# Shaping a nanobody against a bacterial caspase family protein

The starting design is a 124-residue nanobody (VHH) that the model cannot place on its target with confidence. The target is a caspase family protein from Enterobacteriaceae, possibly just one domain of it.

Target sequence: AETRVALVLGSGTYQTNPLPNALNNAGLIAQTLRDLGFSTVEGADLPQAELRGAVANFMTKVREAGPDSIIFVYLSGLGLQHD

Starting nanobody: QVKLEESGGGLVQAGGSLRLSCAASERRSRFILMAWFRQAPGAEREFVAVINLRGGDTYYADSVKGRFTISRDNAKVTVYLQMNNLKREDTAVYFCAVSLYFTDYDEPEFYKYWGQGTQVTVSS

Here is the predicted structure of the unmutated complex.
Amino acid sequence: AETRVALVLGSGTYQTNPLPNALNNAGLIAQTLRDLGFSTVEGADLPQAELRGAVANFMTKVREAGPDSIIFVYLSGLGLQHD
Amino acid sequence: QVKLEESGGGLVQAGGSLRLSCAASERRSRFILMAWFRQAPGAEREFVAVINLRGGDTYYADSVKGRFTISRDNAKVTVYLQMNNLKREDTAVYFCAVSLYFTDYDEPEFYKYWGQGTQVTVSS
């Protein structure tokens, strides 16, 4: 595997009722992937516009990485819906 | 709404030091990256330094590595740029920028929120 690309999105940090395990896990995954040489796109509790931007950036990285790349996606606590 | 306020710019002799500050208006940070860029007259914005707020990792442009240090105040959403051994080519307007996601940290187009800039002038 030549190129390694990852998307790591965590959700669950709320000012009144945090979900620390979800954010803690996303952070640990992201650090591990960076240590393994992945080019990462990472976010936590992203608003919709920034989420779309992060996904678009990730898809560009995937396209540039080519067919023999390693792709990893980690999504924690996200309910994804698009019109 | 995110507002960024830079401070600490000014006139300094070559070889001198300055410390820039960038304070975000939002106490609870959703930010993953806080970065410094600079722009000399007639030039494009140039990456200087960035800190990943979720782990504290820092990255620097080659032109400033070893001379500049980016750091943060964990009690406040404030990031500092300590600039030592300043040179005339460091003269520029310095901008603070933040991103809510980590990616290609040295590209200005990936940062949504910017400060107004603070002037740093290095004289001989």

Every structure and binding change here is a computational prediction, unconfirmed by measurement. Residues are numbered sequentially along each chain, without an antibody numbering scheme. Mutations are always in the binder, whose binding loops are CDR1, CDR2 and CDR3. Each round is compared with the incumbent, the best design so far, and mutations carry forward only if their variant replaces it.

## 1. What does R28K + D57L + Y113P do?

The binder's Arg28 (CDR1), Asp57 (CDR2) and Tyr113 (CDR3) have no reliable contacts to begin with. Predicted affinity decreases. The variant also lacks a dependable pose, so contacts cannot explain why.

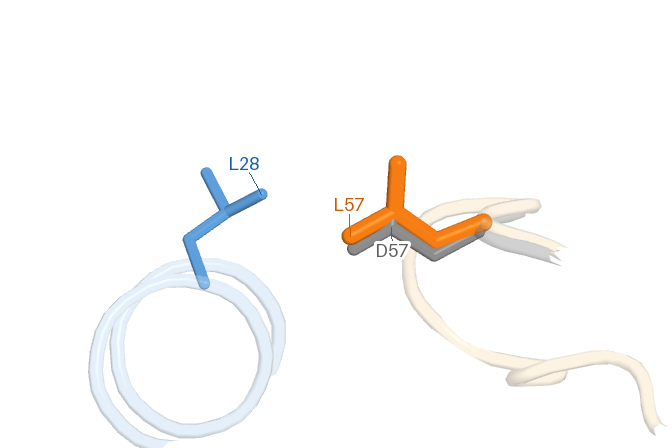
D57L near target Leu28, with the old binder laid onto the new pose; old side chains are gray, new ones orange and target residues blue. These views use one predicted model apiece and draw its polar contacts as dashes; a bond that most other predictions lack is treated as absent in the text.

## 2. What comes of N52H + R54F?

The binder's Asn52 and Arg54 lie in CDR2, with no known partners. The pair is predicted to improve binding and becomes the incumbent. His52 hydrogen-bonds to target Arg34 and Glu42, while Phe54 rests against target Ala44. A polar ring beside charged groups and a nonpolar ring on a small hydrophobic residue both make chemical sense, though their contributions cannot be separated.

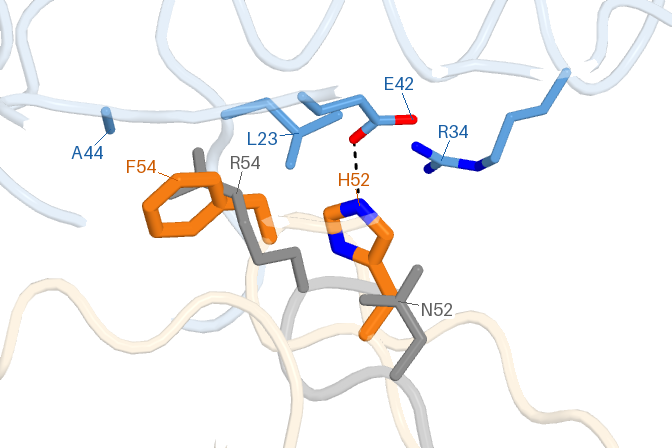
R54F + N52H with target Leu23, Arg34, Glu42 and Ala44.

## 3. How does F31I fare?

The binder's Phe31, in CDR1, has no consistent contact with the target. Predicted affinity increases, and the mutation is kept.

Ile31 makes no lasting contact either, so the effect is probably indirect, perhaps through loop shape. Binder Arg30, Tyr101 and the Phe54 backbone gain contacts with target Ala44, Glu50 and Arg34, respectively. Meanwhile, CDR3 gives up links to target Arg34, Asn57 and Lys61.

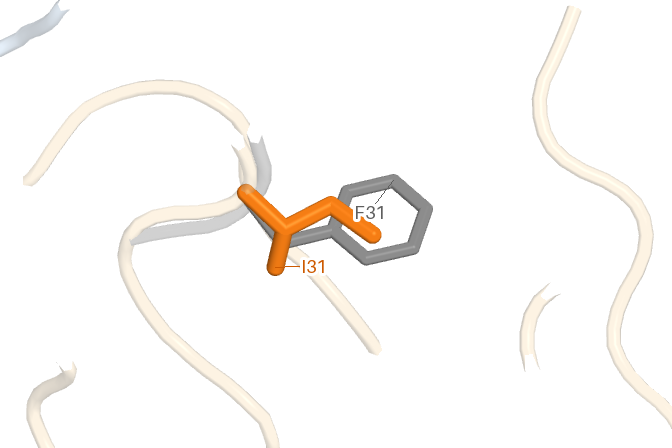
F31I, with no target residue close enough to be drawn.

## 4. What happens with L53W?

The binder's Leu53, in CDR2, does not reliably reach the target. The predicted effect is negative. Trp53 finds no steady partner, while binder Ile32 leaves target Glu42 and the Phe54 backbone loses its hydrogen bond to target Arg34. In this setting, the larger ring may disturb its neighbours.

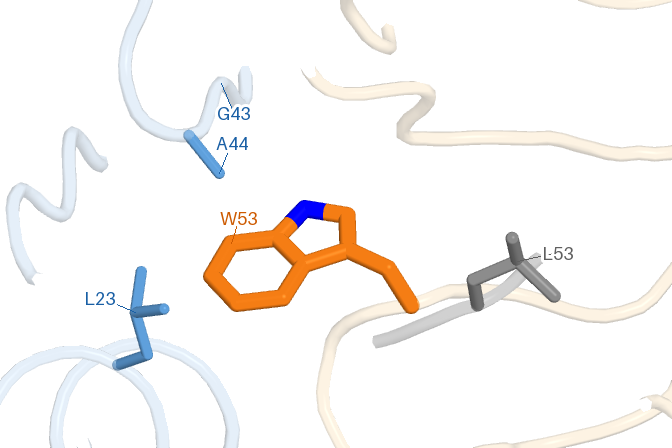
L53W with target Leu23, Gly43 and Ala44.

## 5. What follows from I32Y + F54Y + L100S?

Binder Ile32 (CDR1) lies against target Glu42, and Leu100 (CDR3) against target Glu50. Binder Phe54 covers target Gly27 and the Glu42–Ala44 strand segment, its backbone bonding to Arg34. This variant is inferior by the score.

Tyr32 lines that segment and hydrogen-bonds to target Glu42, Ser100 stays against Glu50, and CDR3 regains polar links to Asn57 and Lys61. Tyr54, however, retains only target Ala44, a loss that may outweigh the gains.

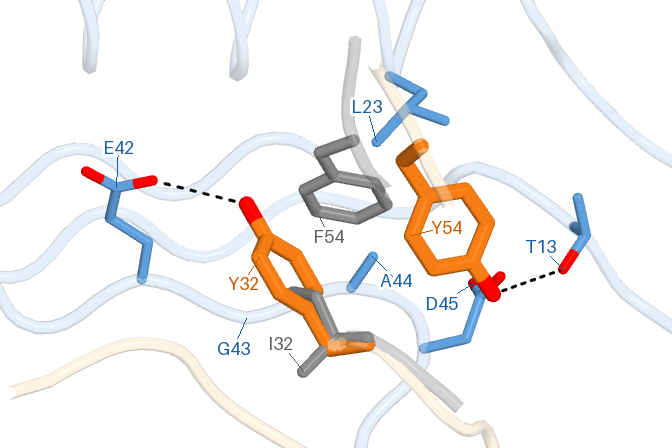
F54Y + I32Y near target Leu23 and Glu42 through Asp45, with the old binder laid onto the new pose.

## 6. What is the effect of Y101V + F102L?

In CDR3, Tyr101 packs against target Leu46, Glu50, Gly53 and Ala54 and hydrogen-bonds to Asn57. Binder Phe102 touches target Thr40 and Glu42, pairing backbone to backbone with the latter. Predicted affinity falls sharply, and the pose becomes uncertain. Smaller aliphatic side chains probably cannot cover the same surface as the rings.

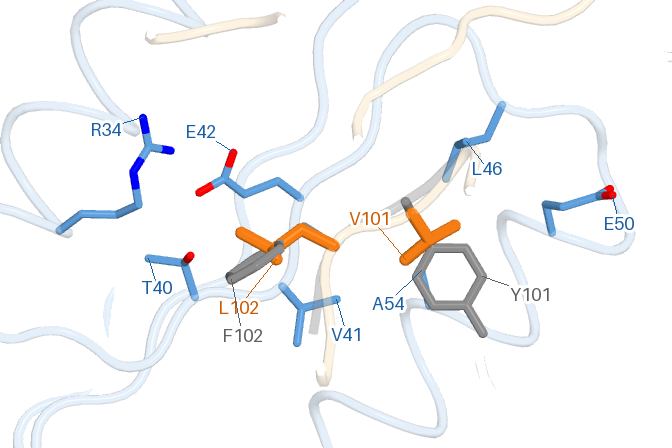
Y101V + F102L with target residues including Thr40, Glu42, Leu46, Glu50 and Ala54.

## 7. How does F54Y + Y59P + T103N compare?

Binder Phe54 spans target Gly27 and Glu42–Ala44, Tyr59 (CDR2) grazes target Arg34, and Thr103 (CDR3) meets target Val41 and Asn57. The combination is predicted to impair binding greatly, leaving no trustworthy pose. Proline could distort the CDR2 backbone, but any of the three might be responsible.

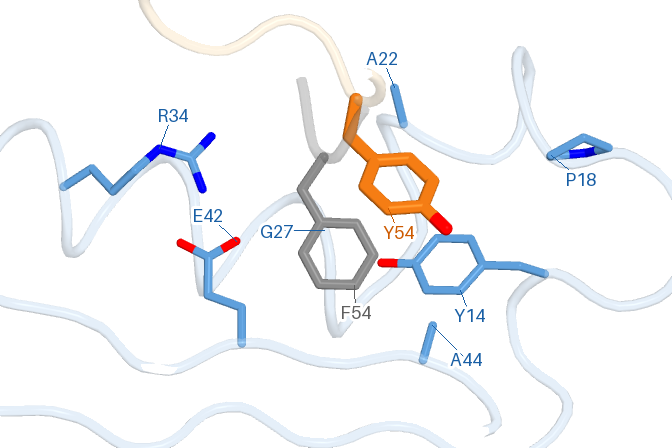
F54Y with target residues including Gly27, Arg34, Glu42 and Ala44.

## 8. What does G55L + Y59S + Y101R + F102H bring?

In CDR2, Gly55 and Tyr59 brush target Gln31 and Arg34, respectively. Binder Tyr101 lies on the target helix carrying Gly53 and Ala54, and Phe102 on the strand at Thr40 and Glu42. Predicted affinity is far lower, with no settled pose. Arginine may be a poor match for the nonpolar patch under Tyr101, although no mutation is isolated here.

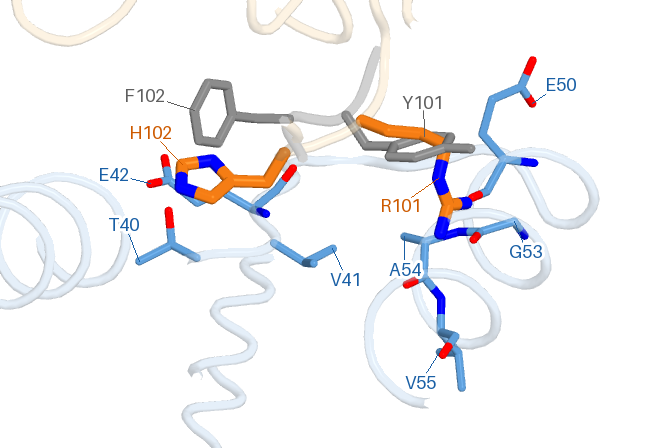
Y101R + F102H laid onto the earlier design's pose, near target Thr40, Val41, Glu42, Glu50, Gly53 and Ala54.

## 9. What about L53W + G55K + D57E + Y59W?

All four are in CDR2. Leu53 has no steady partner, Gly55 and Tyr59 skim target Gln31 and Arg34, and Asp57 forms a salt bridge with that arginine. The predicted effect is positive, and all four carry forward.

The pose shifts. Trp53 now packs against target Leu23 and Ala44, Trp59 lies on Arg34, and Lys55 just reaches Leu28. The longer Glu57 keeps the salt bridge and adds a hydrogen bond to target Gln31. Binder Phe54 gains target Leu28, while His52 lets go of Arg34. L53W alone was unfavorable, so the new pose may be what accommodates it.

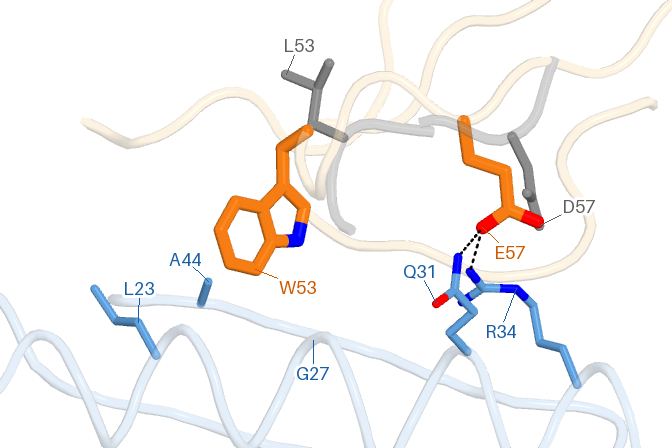
D57E + L53W with target Leu23, Gly27, Gln31, Arg34 and Ala44.

## 10. What does L100S do alone?

The binder's Leu100 rests against target Glu50. Predicted affinity decreases steeply, and the model can no longer place the binder reliably. In this version of CDR3, leucine may help hold the loop's shape.

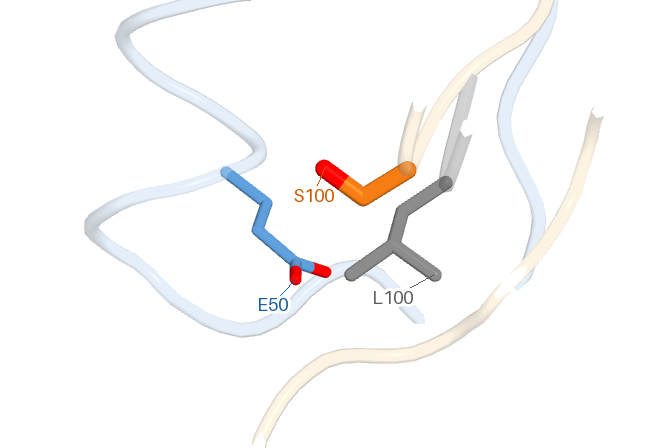
L100S beside target Glu50.

## 11. What results from R30S + W59Y + T103D?

Binder Arg30 (CDR1) forms a salt bridge with target Asp45, Trp59 covers target Arg34, and Thr103 touches and hydrogen-bonds to target Asn57. By the score, the variant is far inferior.

Ser30 touches target Leu46 instead, and Tyr59 has no stable contact. Asp103 keeps the hydrogen bond and pairs with target Lys61, but binder Asp104 loses that same partner. The new salt bridge thus seems only a swap, leaving the other losses uncompensated.

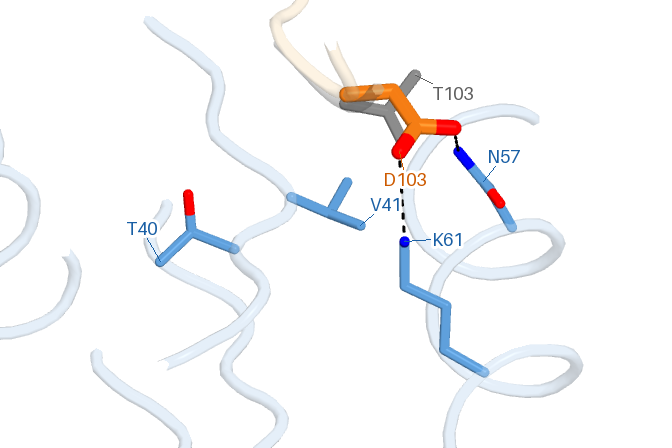
T103D with target Thr40, Val41, Asn57 and Lys61.

## 12. How does the design respond to E57Y?

The binder's Glu57 hydrogen-bonds to target Gln31 and forms a salt bridge with Arg34. The mutation is predicted to impair binding severely, and no reliable pose remains. Tyrosine is bulkier and uncharged, which suggests that this spot needs an acid facing the arginine.

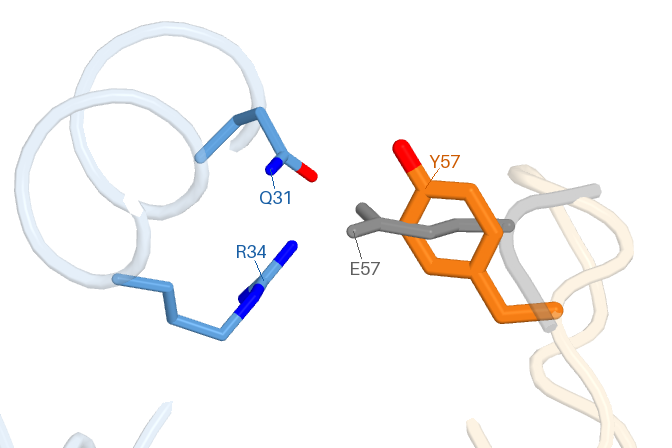
E57Y with target Gln31 and Arg34.

## 13. Where does R30H + F54L + E57L lead?

Binder Arg30 pairs with target Asp45, Phe54 lies along target Asn24, Gly27 and Leu28, and Glu57 holds target Gln31 and Arg34. Predicted affinity is much lower, and the placement is uncertain. Removing both salt-bridging side chains and an aromatic ring probably costs too much, though the shares are unknown.

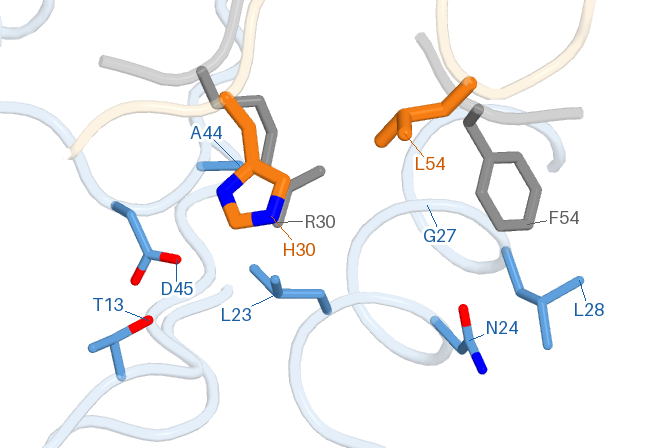
R30H + F54L with target residues including Asn24, Gly27, Leu28 and Asp45.

## 14. What comes of S29W + W53Y + F54Y?

Binder Ser29 (CDR1) touches target Pro47, Trp53 sits on target Leu23 and Ala44, and Phe54 on target Asn24, Gly27 and Leu28. The predicted effect is strongly negative.

Trp29 still touches Pro47, Tyr53 trades packing for a hydrogen bond to the target's Leu23 backbone, and Tyr54 slides from Asn24 to Gln31. Binder Arg30 and Trp59 lose their partners, though Tyr113 gains a hydrogen bond to target Glu50. The added hydrogen bonds apparently cannot repay these losses.

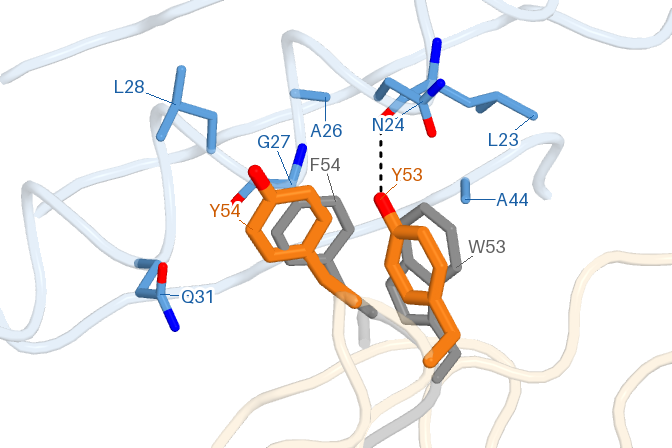
F54Y + W53Y with target residues including Leu23, Asn24, Gly27, Leu28, Gln31 and Ala44.

## 15. How does S29N + I32R + S99G fare?

Binder Ser29 contacts target Pro47, Ile32 contacts target Ala44, and Ser99 (CDR3) has no regular partner. Predicted affinity is higher, making this the incumbent.

Arg32 packs against target Ala44, hydrogen-bonds to its backbone and takes over the Asp45 salt bridge from binder Arg30, which moves to target Pro47. Asn29 and Gly99 make no steady contacts. Arginine's long stem and charged tip plausibly suit this spot, but its effect is not isolated.

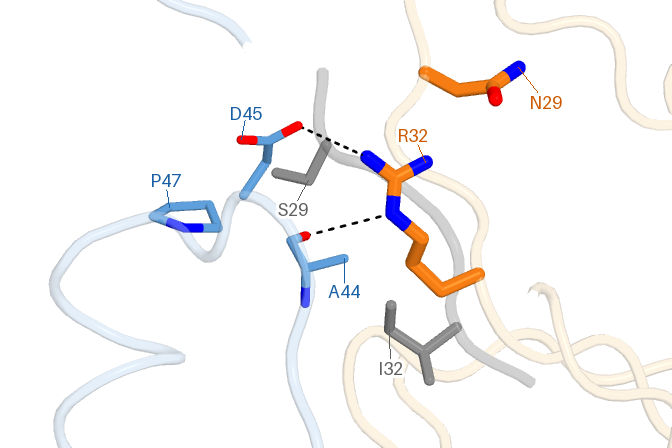
I32R + S29N with target Ala44, Asp45 and Pro47.

## 16. What happens with R32Y + H52N + E57D?

Binder Arg32 engages target Ala44 and Asp45, His52 hydrogen-bonds to target Glu42, and Glu57 pairs with target Arg34. Predicted affinity decreases.

Tyr32 lines the target strand and bonds to Glu42 but has no salt bridge, while Asn52 only grazes Glu42. Asp57 still pairs with Arg34. Binder Trp53 and Phe54 lose target Ala44 and Leu28, respectively, so several small losses probably add up.

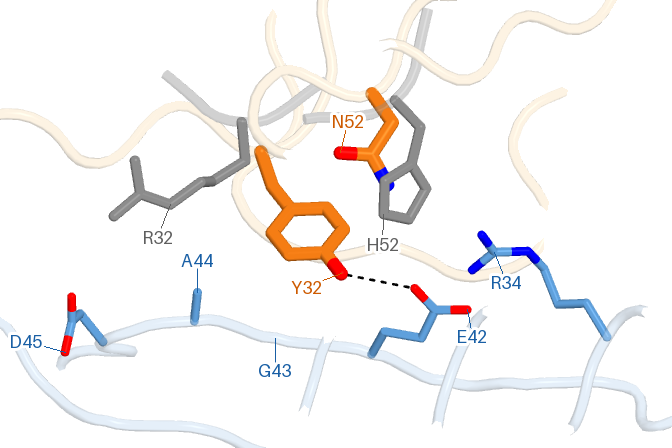
R32Y + H52N with target Arg34 and Glu42 through Asp45.

## 17. What is the effect of H52E + W53F + Y101G?

Binder His52 bonds to target Glu42, Trp53 covers target Glu42–Ala44, and Tyr101 lies against target Val41, Leu46, Gly53 and Ala54. The variant is far inferior by the score and has no dependable pose. Glu52 may repel target Glu42, and glycine would leave the tyrosine's patch bare.

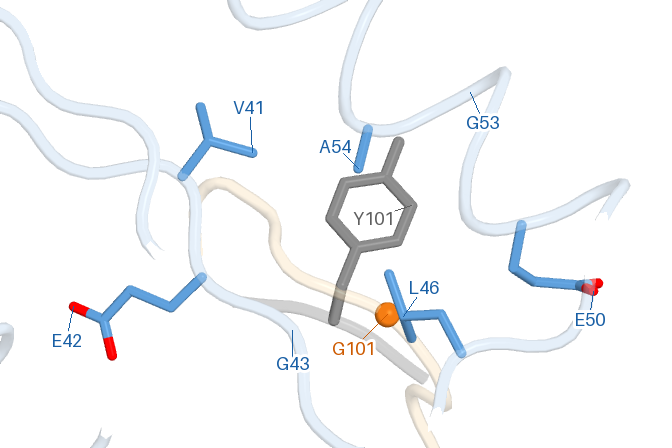
Y101G laid onto the earlier design's pose, near target residues including Val41, Leu46, Gly53 and Ala54.

## 18. What does L100S do in this incumbent?

The binder's Leu100 still lies against target Glu50. Here the mutation is predicted to improve binding, and it is kept.

Ser100 retains the contact and adds a hydrogen bond, while binder Lys112 loses its salt bridge to Glu50 and Arg30 leaves target Pro47. The same mutation was strongly unfavorable in round 10, and only S29N + I32R + S99G separates the two backgrounds. Perhaps the neighbouring Gly99 lets serine turn toward the acid, or Arg32 steadies the pose.

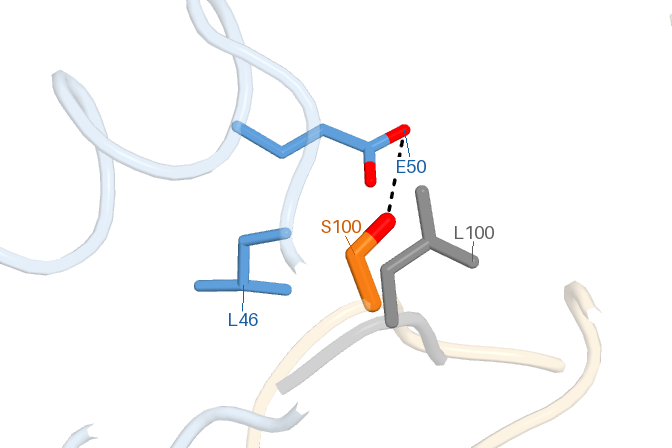
L100S with target Leu46 and Glu50.

## What does this target want from a binder?

The round 18 design is the best overall, with a confidently modelled interface and far higher predicted affinity than the start.

Final nanobody: QVKLEESGGGLVQAGGSLRLSCAASERRNRIRLMAWFRQAPGAEREFVAVIHWFKGETWYADSVKGRFTISRDNAKVTVYLQMNNLKREDTAVYFCAVGSYFTDYDEPEFYKYWGQGTQVTVSS

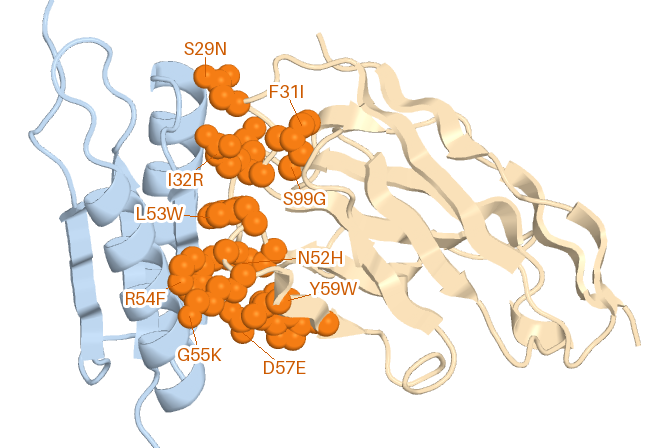
The final complex, with the target pale blue, the binder pale orange and side chains that differ from the start as orange spheres.

The predictions favor CDR2 and CDR3 gripping a target strand and two helices. In CDR2, they favor aromatic rings: Trp53 over target Glu42–Ala44, Phe54 against target Asn24, Gly27 and Leu28, and Trp59 on target Arg34. Beside these, His52 hydrogen-bonds to target Glu42, and acidic Glu57 holds target Gln31 and Arg34.

In CDR3, they favor a large ring at Tyr101, covering target Val41, Leu46, Gly53, Ala54 and Asn57. Binder Phe102 packs against target Arg34 and Glu42 and pairs with the Glu42 backbone. Polar residues complete the loop: Ser100 meets target Glu50, Thr103 meets Asn57, and Asp104 meets Lys61.

The predictions disfavor removing the acid at binder position 57. Variants that replace Phe54, Tyr101 or Phe102 also consistently have lower predicted affinity, though always with other mutations present. Tryptophan at 53 and serine at 100 are favored only in certain backgrounds, so a rejected mutation can merit another test once its surroundings change.